The target is the molybdopterin synthase catalytic subunit from Fulvivirga.

Target sequence: MIKITELPLSPEDVMSTVYDNDAGAVNVYVGTAKVYNQDKKVVRLEYEVDIDQAIEVIEKIIEEMKDKWPVHHVTIHHRSGVLTLGEVEVVIAVSAIEAKESFAACEYAVEALRKADVIKKNEIYAEGEELHK

Starting antibody Fv, with heavy (HC) and light (LC) chains each numbered sequentially: VH: EVQLVESGPSLVKPSQTLSLTCSVTGDSITRGYWNWIRKFPGNKLEFMGYIKYSGRIYYKPSLKSRISITRDTSKNQYFLQLNSVTAEDTATYYCARTGAINGILSGAMDYWGQGTSVTVSS VL: DIQMTQTTSSLSASLGDGITISCRASQDFTKGLNWYQQKPDGTVKLLIYYDDLLLSGVPSRFSGSGSGTDYSLTISNLEQEDIATYFCQQSFDLPYTFGGGTKLEIK

Backbone model:
Amino acid sequence: MIKITELPLSPEDVMSTVYDNDAGAVNVYVGTAKVYNQDKKVVRLEYEVDIDQAIEVIEKIIEEMKDKWPVHHVTIHHRSGVLTLGEVEVVIAVSAIEAKESFAACEYAVEALRKADVIKKNEIYAEGEELHK
Amino acid sequence: EVQLVESGPSLVKPSQTLSLTCSVTGDSITRGYWNWIRKFPGNKLEFMGYIKYSGRIYYKPSLKSRISITRDTSKNQYFLQLNSVTAEDTATYYCARTGAINGILSGAMDYWGQGTSVTVSS
Amino acid sequence: DIQMTQTTSSLSASLGDGITISCRASQDFTKGLNWYQQKPDGTVKLLIYYDDLLLSGVPSRFSGSGSGTDYSLTISNLEQEDIATYFCQQSFDLPYTFGGGTKLEIK
């Protein structure tokens, strides 16, 4: 399952969507907003997203995970809009028969999502200039 | 608005191949998931399978030996073939789209065709 | 496969009544339950997705609830246009499966 939302994320809700009677392991990654980027204090994050494009890319990442490992369920929730520091940016949950596959698949998803750059992050600093476009 | 229209024969003889077309307007079949569903006499619904935007396919395991789902992206159409039909394949056949709804992709089918009735009889 | 059961095959109610249609899954899941309306003319429409989210354009008298194995569709203030068969469907695990349907009649 995939969800892109301006509402706060719930790691507990995401984790609940991947339980399966046959799964022996669940792995959850929770990414949070950083306080500083390169000595500058970040005061808020703003996400720009083409929702349809982002869902297609994330769905492709999930397909790659299921091709590489015998995972049962994968759910990815990502924030859009405006975040304050310490808020949850992304939650990735993976269930699998064995723990090693859930770890490997979850790590893959974190890296693939970061590299895909489908949700543009704008960091707003105390001086009021956005750093990333 | 997204519209799906099923077309094909209304009568097929036992042991033959049932072939149906779904013609799609208002959206590209290179986005989302494109499903086939059938409704038996007695109002039971069965999901048969899909072809997704990437061209990847899922078939319901009980049908896997007889089913084929393909597409023609240039015509914005996708197809169902069901081999070796029997009277038990008599049903109304629907095509339907799965897409993201308000940023959520969870497998719900948000647009359906009107259905086409197929009878398998001698 | 996840089996979906709608034990009530037919309901009869009066205009303005509220009704609840039940759906039971053979195993626990969350956020994978959808509700469809099939009118007498054969037209199928999505009403509720993601357990309880109302599709845009569907009247607010429709609501979904439930979790785990037990799910419900509630229709308040019944109108003549609500004469239909209602199906639950799970999209949590492949193959997707449907309930047997509940036919609503207005008496």

All structures and outcomes described here come from computation, and none has been measured.

## Variant 1

HC Tyr33Asn and Arg56Ser, with LC Tyr50Trp and Asp93Arg, rank far worse than the starting sequence. No reliable complex is predicted. Originally, HC Tyr33 hydrogen-bonds to target Glu59, HC Arg56 forms salt bridges with target Glu63 and Asp67, and LC Tyr50 hydrogen-bonds to target His77. Losing these polar groups may outweigh any benefit of removing LC Asp93 from beside the like-charged target Asp20. The starting sequence remains the parent.

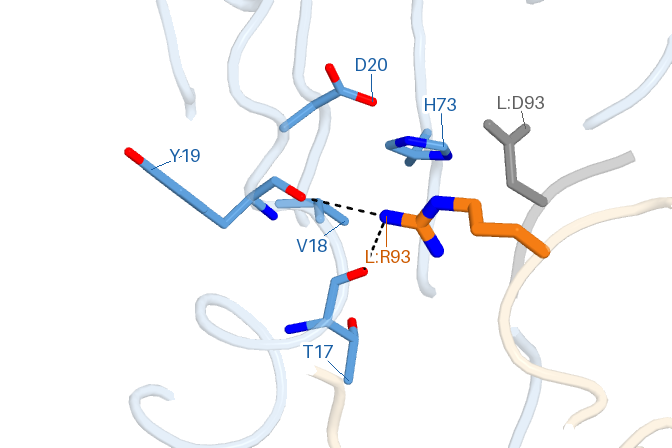
LC Asp93Arg near target Asp20 and His73, with the old side chain in gray, the new in orange and target residues in blue. Only one of the repeated predictions is pictured each time, with dashes for its possible hydrogen bonds; only those that persist from model to model count as bonds in the text.

## Variant 2

HC Ser54Ala, Leu105Ile and Ser106His give a large predicted loss. The model finds no dependable binding arrangement. In the parent sequence, HC Ser54 and Ser106 only graze target Glu63 and Met1, respectively, whereas HC Leu105 pairs its backbone with target Ile2 and packs against Ile2, Ile55 and Glu59. Isoleucine branches closer to the backbone and may fit poorly, but the changes cannot be separated.

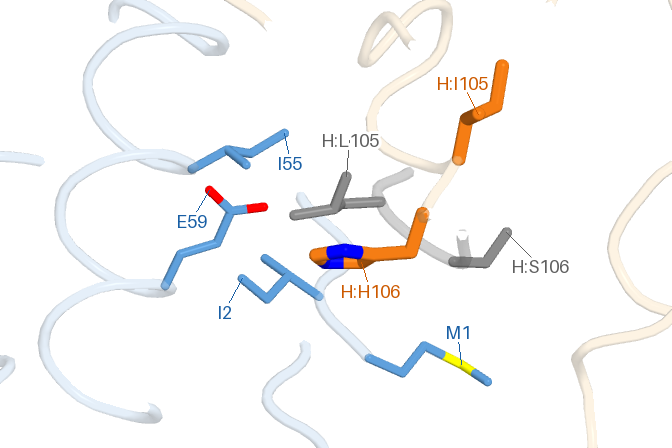
HC Leu105Ile and Ser106His with target Met1, Ile2, Ile55 and Glu59.

## Variant 3

With HC Tyr53Phe alone, the design is more likely to bind, by the model. The tyrosine's hydrogen bond to target Glu59 gives way to ring packing on that residue. HC Arg31 gains a salt bridge to target Glu56 and HC Ser54 a hydrogen bond to target Glu63, while HC Tyr33 loses its packing, and HC Lys52 its salt bridge, with Glu59. Removing the hydroxyl may let these loops settle better along the acidic helix. This variant becomes the parent sequence.

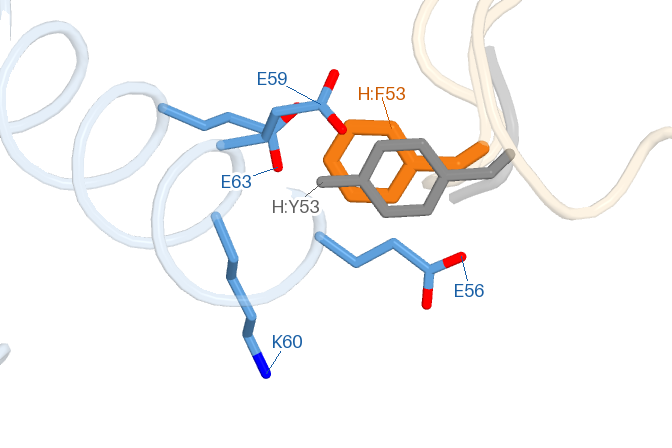
HC Tyr53Phe beside target Glu56, Glu59, Lys60 and Glu63.

## Variant 4

LC Phe92Tyr leaves the ranking about the same. The ring still lies against target Thr17 and His73, and the tyrosine adds packing on Met1 and hydrogen bonds to the backbone of Thr17 and Tyr19. These bonds may only repay the cost of taking the hydroxyl out of water. The change is not kept.

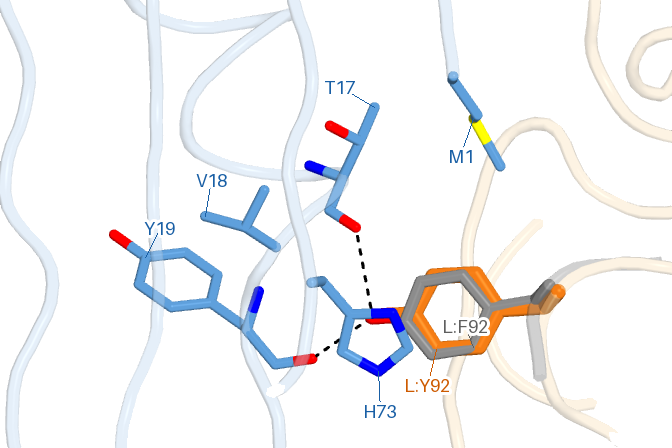
LC Phe92Tyr among target Met1, Thr17, Tyr19 and His73.

## Variant 5

Combining HC Tyr33Glu, Lys52Arg and Arg56Lys makes binding far less likely, by the model. The variant cannot be placed with confidence. In the parent sequence, HC Tyr33 hydrogen-bonds to target Glu59, HC Lys52 pairs with target Glu63, and HC Arg56 with Glu63 and Asp67. The lysine and arginine swaps preserve charge, while the glutamate brings an acid toward an acidic helix, but which change matters is unresolved. None is adopted here.

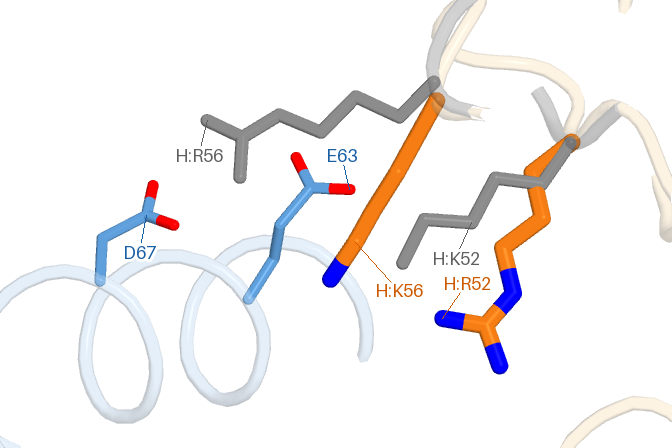
HC Arg56Lys and Lys52Arg near target Glu63 and Asp67, with the variant laid onto the parent's pose.

## Variant 6

HC Ile104Arg, on its own, ranks far worse. The isoleucine rests against target Lys3, between binder residues whose backbones bond to the target's N-terminal strand. With arginine, no credible complex emerges. A compact hydrophobic side chain probably suits the aliphatic stem of Lys3 better than a long one of like charge, and isoleucine stays.

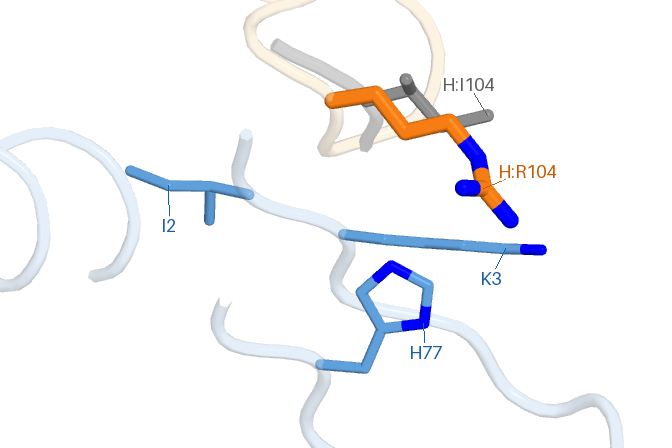
HC Ile104Arg near target Ile2, Lys3 and His77, with the variant superimposed on the parent's pose.

## Variant 7

A predicted gain follows from HC Lys52Arg and Arg56Lys together with LC Thr30Ser and Leu55Ala. HC Arg52 and Lys56 preserve the salt bridges of their predecessors, to target Glu63 and to Glu63 and Asp67, respectively. LC Ser30 gives up packing on target Thr17 but keeps it on Ser16, to which it now hydrogen-bonds. LC position 55 has no stable target contact either way. The new bond may help, although no change is isolated. All four enter the parent sequence.

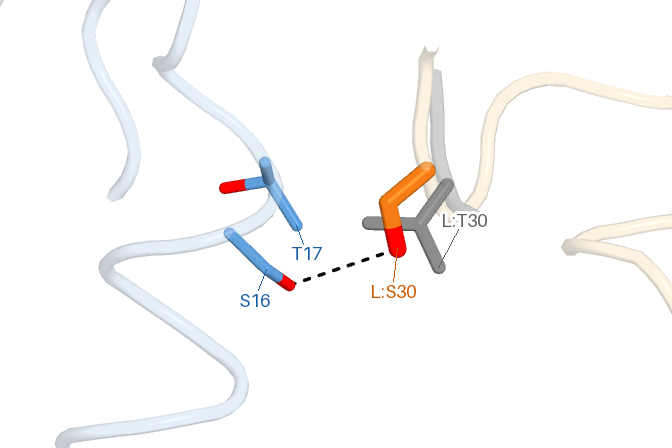
LC Thr30Ser beside target Ser16 and Thr17.

## Variant 8

HC Ile57Thr produces no clear predicted gain or loss. Neither side chain consistently reaches the target, which probably explains the tolerance. LC Phe92 regains packing on target Thr17, without evident benefit. The parent sequence is unchanged.

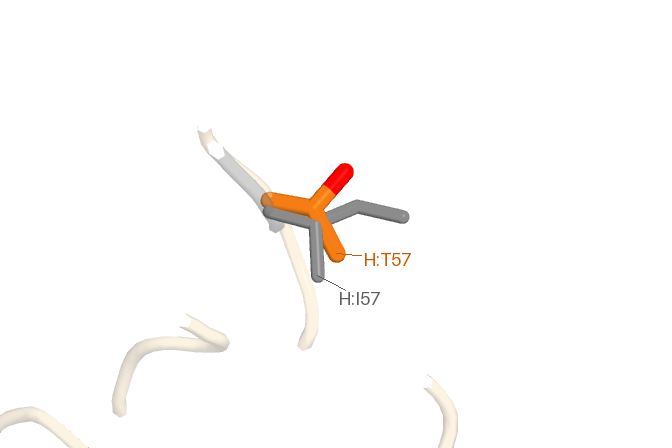
HC Ile57Thr, with no target residue close enough to be drawn.

## Variant 9

The single change HC Leu105Tyr brings a large predicted loss. Leucine fits against target Ile2, Ile55 and Glu59 while its backbone bonds to Ile2, but with tyrosine the placement becomes uncertain. Together with variant 2, this suggests that the site between strand and helix is selective for shape as well as hydrophobicity. Leucine is retained.

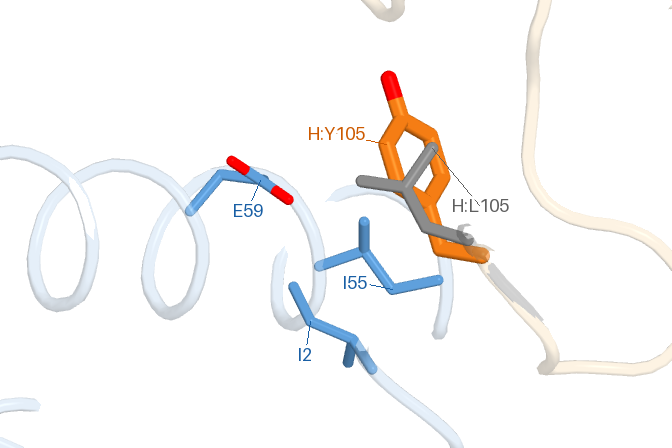
HC Leu105Tyr with target Ile2, Ile55 and Glu59.

## Variant 10

HC Tyr33Gly, Gly103Lys and Ile104Trp together rank far worse. No well-defined complex is predicted. HC Tyr33 by now only brushes target Glu59, but HC Gly103 makes a backbone hydrogen bond with target Ile4, and HC Ile104 lies on Lys3. Larger side chains may obstruct this close approach to the strand, though individual effects are unknown. The variant is set aside.

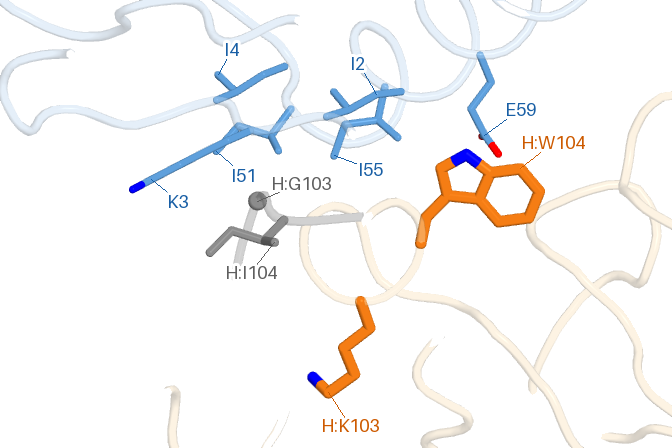
HC Gly103Lys and Ile104Trp near target Ile2, Lys3, Ile4 and Ile55, overlaid on the parent's pose.

## Variant 11

By the model, a design carrying HC Lys56Ser and Ser106His with LC Ser30Val and Asp93Gly is far less likely to bind. Its position on the target is unresolved. The changes remove the charge that pairs HC Lys56 with target Glu63 and Asp67, and the hydroxyl of LC Ser30 beside target Ser16. They also enlarge HC Ser106, which sits against target Met1, and remove LC Asp93's packing on target His73 along with its charge near Asp20. Any of these could contribute, and none is kept.

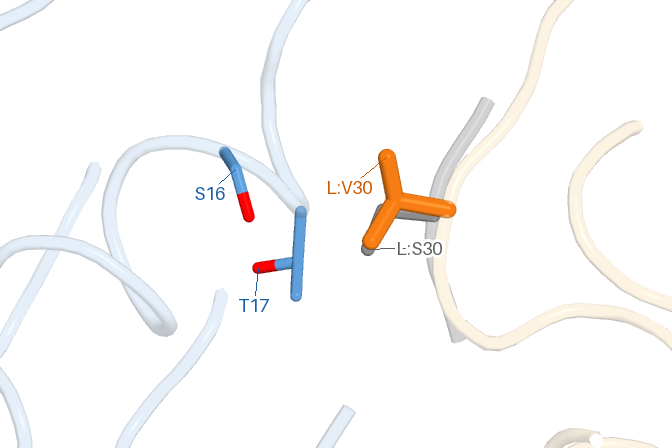
LC Ser30Val next to target Ser16 and Thr17.

## Variant 12

HC Phe53Tyr, a reversion, ranks far worse than the parent sequence. Phenylalanine packs along target Glu59, Lys60 and Glu63. Tyrosine keeps only the Glu59 packing and instead hydrogen-bonds to Glu63 and the Lys60 backbone. HC Tyr33 re-engages Glu59, but HC Ser54 loses its bond to Glu63. As in variant 3, a plain ring appears to suit this helix better than a hydroxyl-bearing one, so phenylalanine stays.

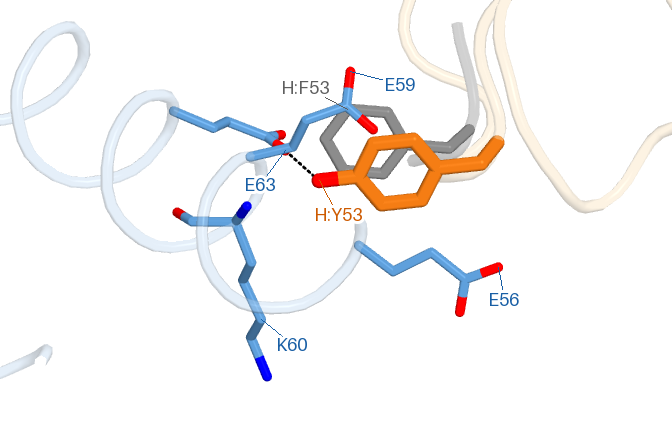
HC Phe53Tyr against target Glu59, Lys60 and Glu63.

## Variant 13

HC Gly107His ranks about level with the parent sequence. Neither residue makes a lasting target contact, so this part of CDR-H3 seems to have room for a side chain without profiting from it. Glycine is kept.

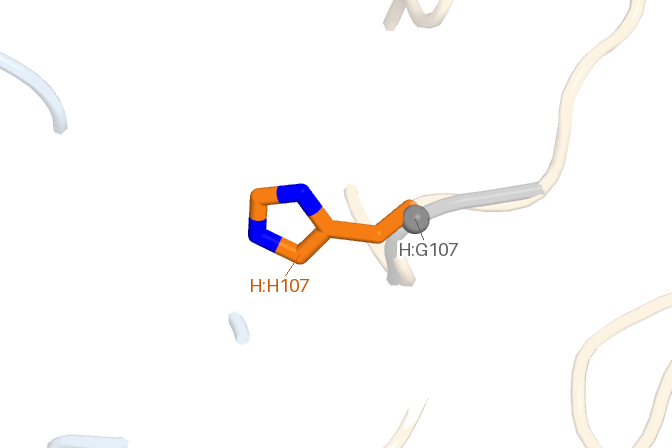
HC Gly107His, with no target residue near enough to show.

## Variant 14

For HC Arg31Lys and Leu105Thr with LC Gly32Lys, the predicted loss is large. HC Lys31 preserves the salt bridge to target Glu56. HC Thr105 keeps the backbone pairing with target Ile2 and adds a hydrogen bond there, but packs only on Ile2 and Ile55, no longer reaching Glu59. LC Lys32 and Tyr50 now lie against target Met1, while LC Lys31 loses Met1 and Thr17, and Tyr50 loses its bond to target His77. Poorer filling at HC 105 and the LC rearrangement are both plausible causes. The parent sequence stands.

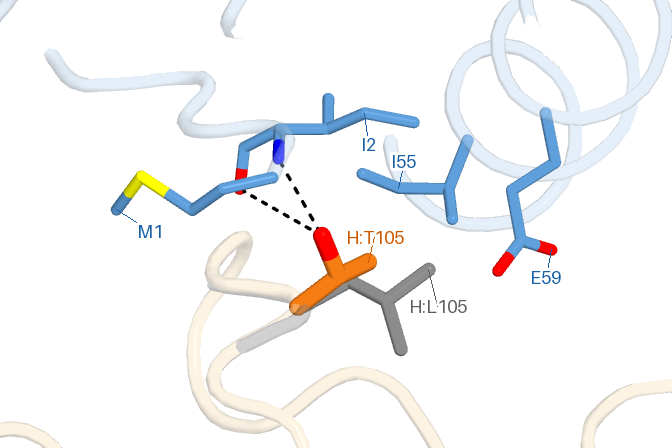
HC Leu105Thr with target Met1, Ile2, Ile55 and Glu59.

## Variant 15

Introducing HC Gly32Arg, HC Ser54Arg and LC Phe92Arg gives a far worse ranking. HC Arg32 reaches target Asp52 with a salt bridge, and HC Arg54 replaces serine's hydrogen bond to target Glu63 with another. LC Arg92 still packs on target His73 and hydrogen-bonds to it and to the Tyr19 backbone. However, HC Phe53 loses target Lys60 and Glu63, and HC Ala100 loses target Ile55. The added polar contacts apparently fail to compensate for this packing, and the changes are dropped.

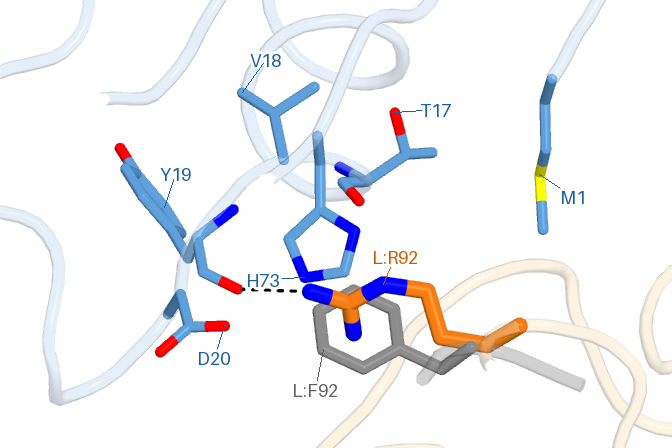
LC Phe92Arg near target Thr17, Tyr19, Asp20 and His73.

## Variant 16

HC Tyr33Glu and Ile57Thr with LC Leu33Phe rank better. None of the new residues holds a steady target contact, and of the old ones only HC Tyr33 grazed target Glu59. HC Arg52 trades packing on target Glu63 for an added salt bridge to Glu59, so the effect may be indirect. The contacts do not explain why HC Glu33, Arg52 and Lys56 are tolerated together here but not in variant 5. All three changes are kept.

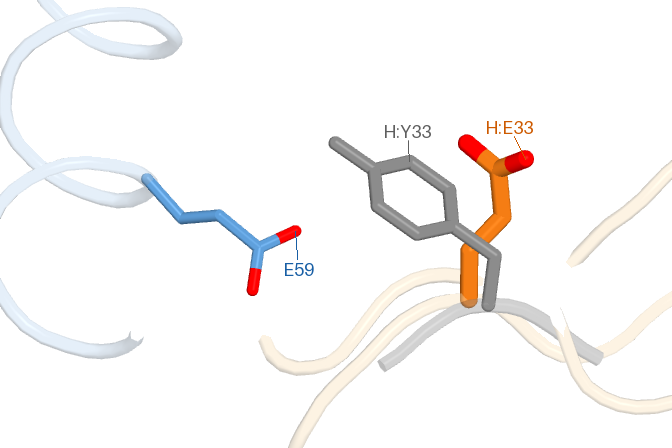
HC Tyr33Glu near target Glu59.

## Final design and target preferences

Variant 16 is the best design, ranking far better than the start with a confidently predicted interface. It carries HC Tyr33Glu, Lys52Arg, Tyr53Phe, Arg56Lys and Ile57Thr, and LC Thr30Ser, Leu33Phe and Leu55Ala.

Final sequence: VH: EVQLVESGPSLVKPSQTLSLTCSVTGDSITRGEWNWIRKFPGNKLEFMGYIRFSGKTYYKPSLKSRISITRDTSKNQYFLQLNSVTAEDTATYYCARTGAINGILSGAMDYWGQGTSVTVSS VL: DIQMTQTTSSLSASLGDGITISCRASQDFSKGFNWYQQKPDGTVKLLIYYDDLLASGVPSRFSGSGSGTDYSLTISNLEQEDIATYFCQQSFDLPYTFGGGTKLEIK

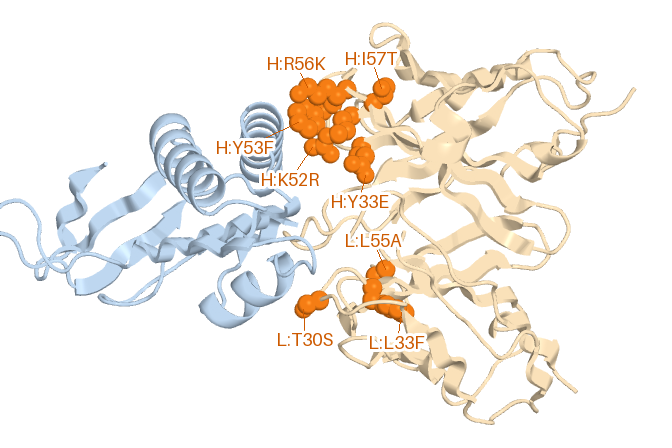
The whole final complex, with the target in pale blue, the binder in pale orange and side chains that differ from the start as orange spheres.

At the target's N-terminal strand, the predictions favor backbone pairing through HC Gly103 and Leu105, with HC Ile104 on target Lys3 and the leucine reaching target Ile2, Ile55 and Glu59. Along the acidic helix, they favor phenylalanine at HC 53, flanked by basic residues at HC 31, 52 and 56 facing target Glu56, Glu59, Glu63 and Asp67, with HC Ser54 bonding to Glu63. The best design also has LC Ser30 at target Ser16, LC Lys31 on Met1 and Thr17, LC Tyr50 at His77, and an aromatic ring at LC 92 on His73.

The predictions most clearly disfavor arginine at HC 104 and tyrosine at HC 53 or 105. Other replacements at HC 103 to 106, and loss of the charge at HC 56, also rank poorly, though only in combinations. Above all, they argue against adding hydrogen bonds or salt bridges at the expense of close packing.